# Minibinder design against DNA-directed RNA polymerase sigma-70 factor

The target was bacterial DNA-directed RNA polymerase sigma-70 factor.

Target sequence: MHKRKEDKYFEEILERNKHKIYRICNIYAVPPLEAQDLFQEVVYQIWKSLDSFKSNSSIDTWIYKITINVCLRSKMKLEKNYSKTDRFESIHFTPIEKEIDTSEQEKIKYLKECISALNETDTSLIVLYLDDLSYKEIAVITGLSENHIAVKMKRIRKKIFECITPKIN

Starting binder: NEEEEEIEIEIEELISLLRFLRKFYEDAVREGDGPDIEKEKRIVIELYEIASNMLQEAAKRLQ

Nothing was measured in the lab; all structures and changes in binding are a model's predictions.

## The middle of the binder's helices

Design 1 introduced K23->N, I43->T and L47->V, and computed binding went down. On helix 2, the smaller T43 kept target F161 but lost T165 and I168, while V47 gave up target K107 and only grazed nearby hydrophobic residues. Thinner packing may have outweighed the new hydrogen bond from N23, on helix 1, to target D132.

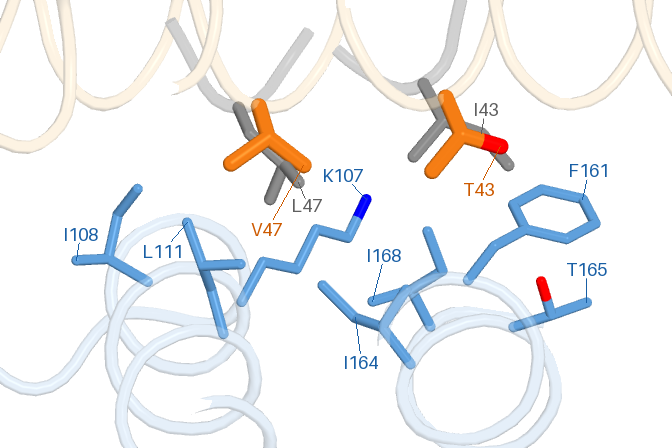
I43->T and L47->V near target K107, F161, T165 and I168, with old side chains gray, new ones orange and target residues blue. Only one of the repeated predictions is pictured each time, with dashes for its possible hydrogen bonds; the text counts only contacts that most of the models share.

With L17->V, E31->K, L47->M and R61->A, design 2 lowered computed binding sharply. On helix 1, V17 hardly reached target K112, and reversing the charge at 31 broke a salt bridge to target R157. M47 added target I108 and L111, apparently without compensating. Position 61 had no lasting contact either way.

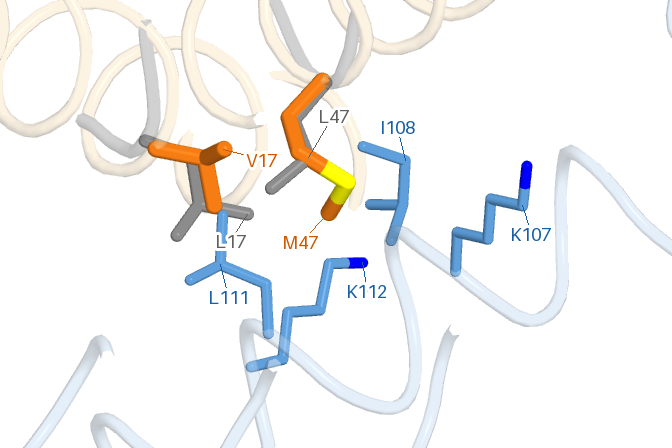
L47->M and L17->V near target K107, I108, L111 and K112, with the old binder overlaid on the new pose.

Design 3 combined E31->D, E40->G, E46->K and I50->K, and computed binding fell far. The binder shifted. D31 still paired with target R157, but G40 and K46 lost salt bridges to target K158 and K107, respectively. K50 lost target I108 and put a positive charge beside K107, a likely source of repulsion.

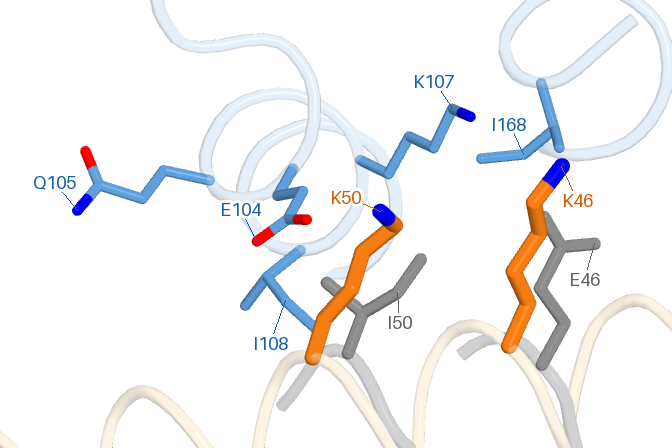
I50->K and E46->K near target E104, K107 and I108.

Computed binding went down in design 4, which made E13->N, K23->V and D27->W. N13 lost the salt bridge to target K112. W27 lay against target Y129, M153 and R157, but gave up aspartate's hydrogen bond and salt bridge there. V23 touched target Y129 and L130 in a shifted pose. The added nonpolar contact apparently did not repay the polar losses.

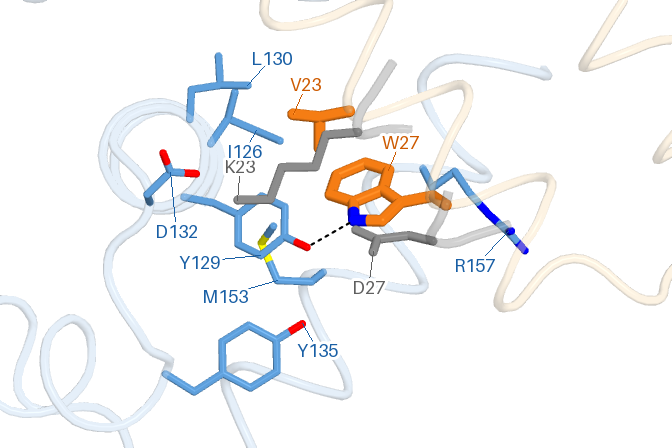
D27->W and K23->V near target Y129, L130, M153 and R157.

Design 5 carried E5->R, K23->E, F24->V and E40->R, and brought a large drop in computed binding. R40 lost the salt bridge to target K158, and the shifted pose put binder R30 near the like-charged target R157. These changes may have outweighed new contacts from E23 to target R157 and from V24 to target F161. R5 only brushed target H19.

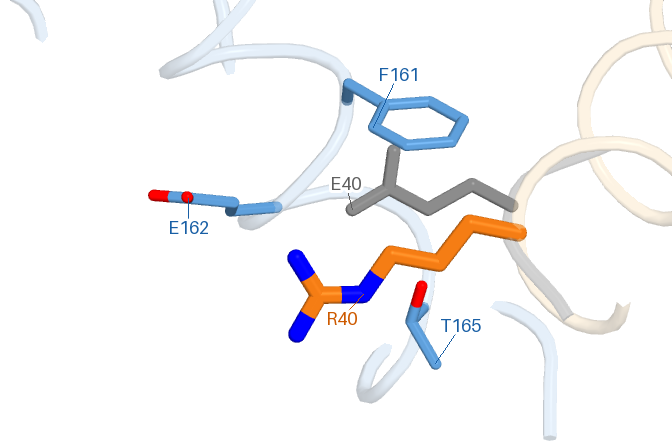
E40->R near target F161, E162 and T165, with the old binder overlaid on the new pose.

## Helix 1 and the flanking helix 2 contacts

In design 6, E13->Q, L17->Y, E40->Y and M54->L sent computed binding up. The binder shifted, and Y17 reached target I108, L111 and L130, where leucine had rested on K112. Q13 moved from target K112 to R23. Y40 exchanged its salt bridge for contact with target R157 and a hydrogen bond to the K158 backbone, while L54 added target E104. An aromatic ring plausibly suited the hydrophobic patch around 17, though no substitution was isolated. All four carried forward into the running best.

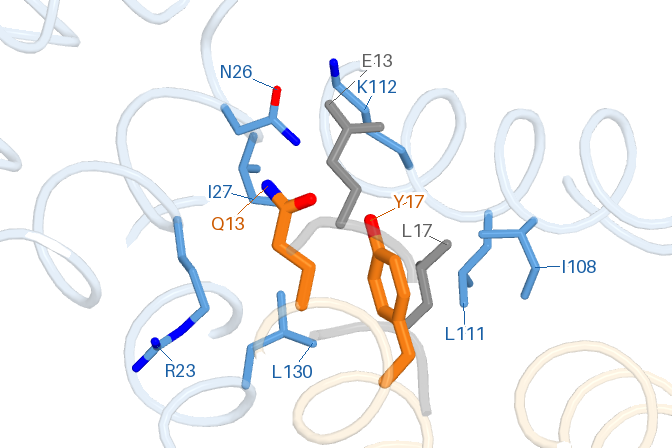
L17->Y and E13->Q near target R23, I108, L111, K112 and L130.

Design 7 tried N1->S, K23->L and I43->L; computed binding went down. L43 added target T165, and position 1 stayed off the interface. L23 lost lysine's salt bridge to target D132 and its hydrogen bonds to the target backbone, the likeliest cost.

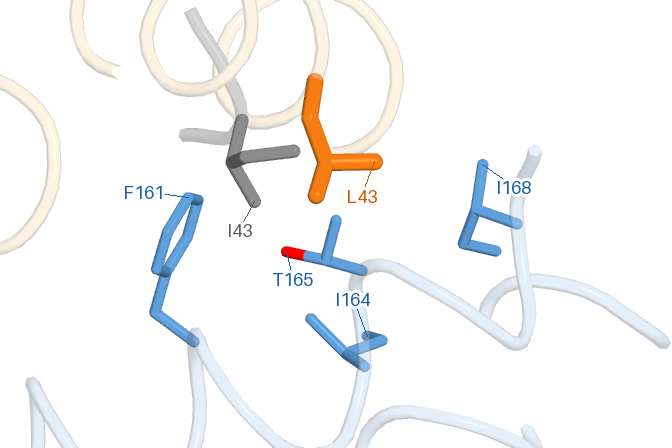
I43->L near target F161, T165 and I168.

E5->D, D27->Q and I50->A raised computed binding in design 8, the new running best. D5 kept the salt bridge to target K18 and added a hydrogen bond to H19. Q27 traded a hydrogen bond to target Y129 for contact with R157. A50 still touched target E104, K107 and I108, suggesting that a methyl group was enough there.

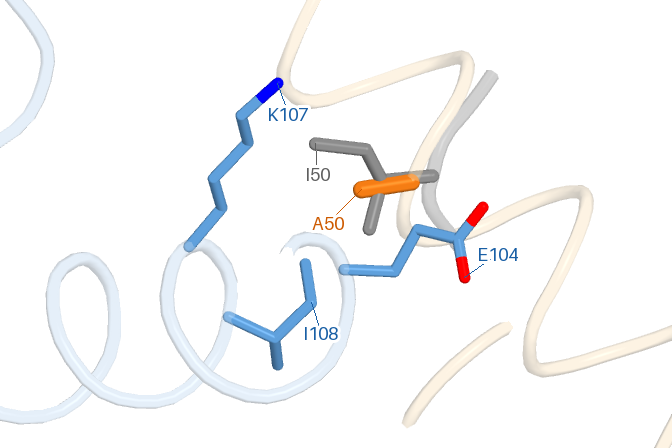
I50->A near target E104, K107 and I108.

Design 9 made S16->G, F20->L and V44->I, and computed binding declined. G16 lost serine's hydrogen bond to the backbone of target L130. The smaller L20 kept target Y129 and L130 but lost I126 and I160. I44 gained target F161.

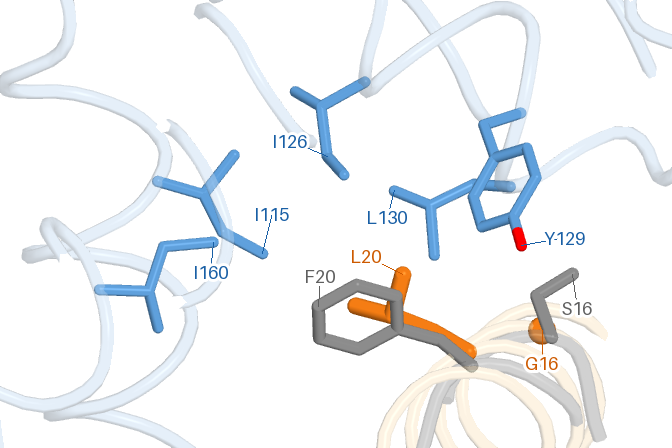
F20->L and S16->G near target I126, Y129, L130 and I160.

Design 10 paired S16->G and F20->L with E6->L and E8->I, and computed binding went up. Near the binder's N-terminus, L6 settled against target Y22, F93 and T94, where glutamate had made no stable contact, and I8 stayed on target H19. G16 again lost its hydrogen bond, while L20 retained target I126 this time. Comparison with design 9 points to the nonpolar pair at 6 and 8, although V44->I also differed. All four substitutions entered the running best.

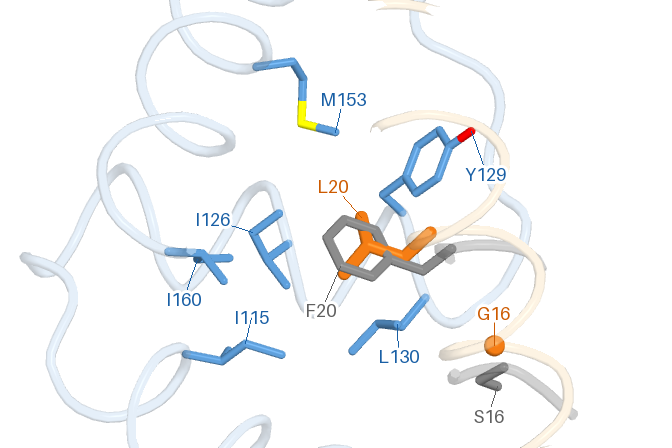
F20->L and S16->G near target I126, Y129, L130 and I160.

## The N-terminal patch and the hydrophobic center

After E2->L, L6->V and A50->H in design 11, computed binding went down steeply. L2 lost target H92, and the shorter V6 lost Y22, F93 and T94. H50 touched the same target residues as alanine, so its contacts did not reveal whether its bulk mattered.

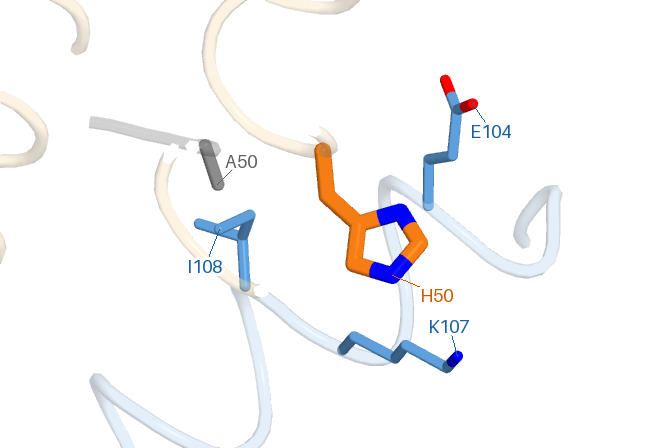
A50->H near target E104, K107 and I108.

Design 12, with F24->W, L54->F and E57->W, reduced computed binding. W24 added target I126, I156 and F161 to phenylalanine's R157 and I160. However, F54 left target E104, Q105 and I108 for K98, and W57 only skimmed target I100. Losing the contacts at 54 may have outweighed the gain at 24.

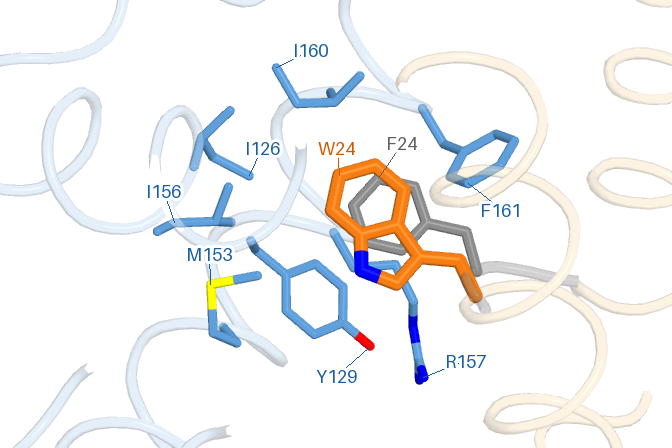
F24->W near target I126, I156, R157, I160 and F161.

Computed binding plunged with Y17->W, R19->M, F24->D and N53->Y in design 13. W17 kept most of tyrosine's neighbors, swapping target I27 for K112. M19 lost a salt bridge to target D132 and a hydrogen bond to the L130 backbone, and Y53 lost one to target E104. D24 paired with target R157 but abandoned I160, probably a poor trade at a partly hydrophobic site.

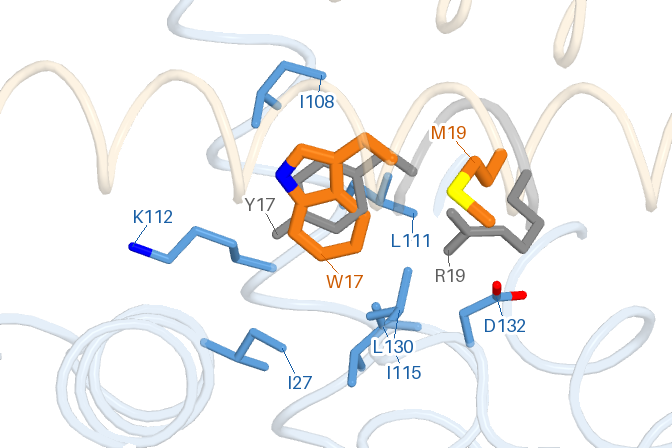
Y17->W and R19->M near target I27, K112, L130 and D132.

Design 14 tested E12->Q, L14->M and N53->I, which left computed binding about level and the running best unchanged. Q12 replaced a salt bridge to target R23 with a hydrogen bond. M14 met target I108 more fully, and I53 stayed against target E104 without its hydrogen bond. These modest exchanges may have balanced out.

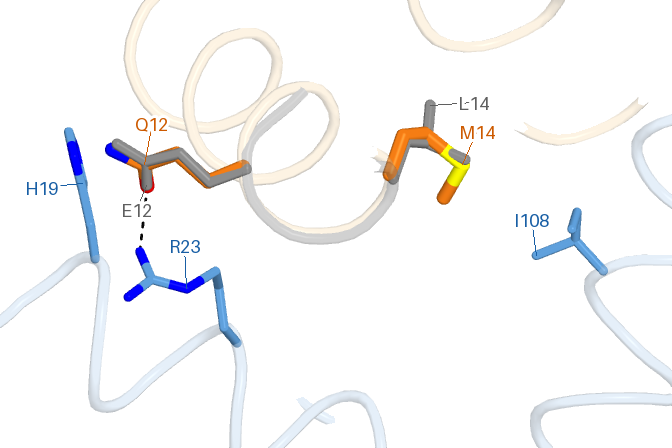
E12->Q and L14->M near target R23 and I108.

L6->K, K39->E, Y40->E and N53->R made little difference to computed binding in design 15, and were not kept. K6 lost leucine's target contacts, while E39 stayed peripheral. New salt bridges, from E40 to target R157 and K158 and from R53 to target E104, may have offset that loss.

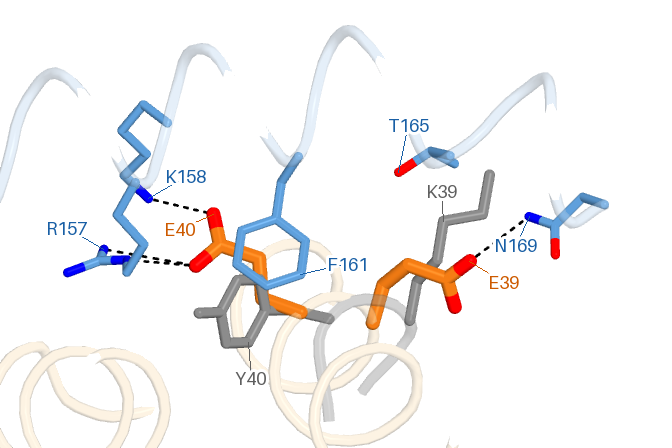
Y40->E and K39->E near target R157, K158, F161 and T165.

Design 16 introduced D5->E, L6->E, Y17->L and F24->L, and computed binding went far down. The binder shifted, and neither E5 nor E6 held on to the target. L17 reached only target L111 and K112, and L24 lost target I160. Weakening the N-terminal patch and the center together probably explained the size of the drop.

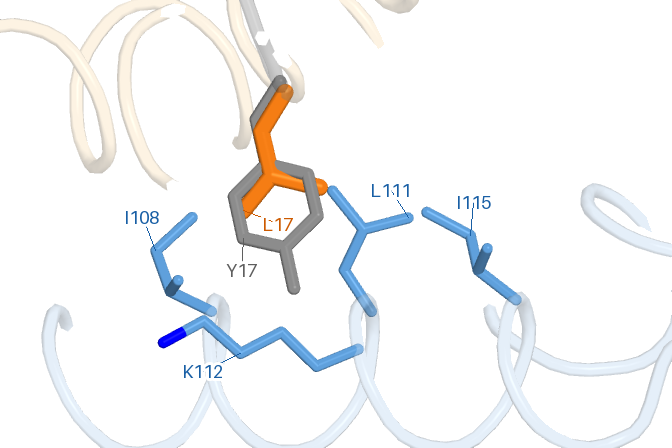
Y17->L near target I108, L111, K112 and I115, with the old binder overlaid on the new pose.

## What the target wants

Design 10 was the best overall, combining its own substitutions with those of designs 6 and 8. Its computed binding was far above the start, and its interface was predicted with confidence.

Final binder: NEEEDLIIIEIEQLIGYLRLLRKFYEQAVREGDGPDIEKYKRIVIELYEAASNLLQEAAKRLQ

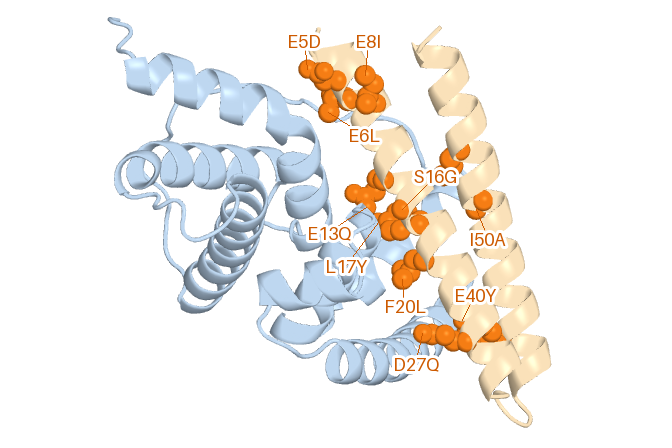
The whole final complex, with the target pale blue, the binder pale orange and side chains that differ from the start as orange spheres.

Substitutions always came in groups, so single-position preferences are inferences. The predictions favor a hydrophobic center on binder helix 1: tyrosine at 17 against target I27, I108, L111, I115 and L130, leucine or phenylalanine at 20 against target I126 and Y129, and phenylalanine at 24 against target R157 and I160. Near the N-terminus, they favor D5 beside target K18 and H19, with nonpolar L6, I8 and I9 covering target H19, Y22 and F93.

On helix 2, they favor tyrosine or glutamate at 40 and isoleucine at 43 against target F161, with L47, a small A50 and L54 along the target helix bearing E104, K107 and I108. Around the edge, they favor complementary charges: binder R19 with target D132, E31 with target R157, and E46 with target K107.

The predictions disfavor positive charge at binder 31, 40, 46 or 50, smaller side chains at 24, 43 or 47, and bulky replacements for A50 or L54. Every design that replaced binder K23 or Y17 also lowered computed binding.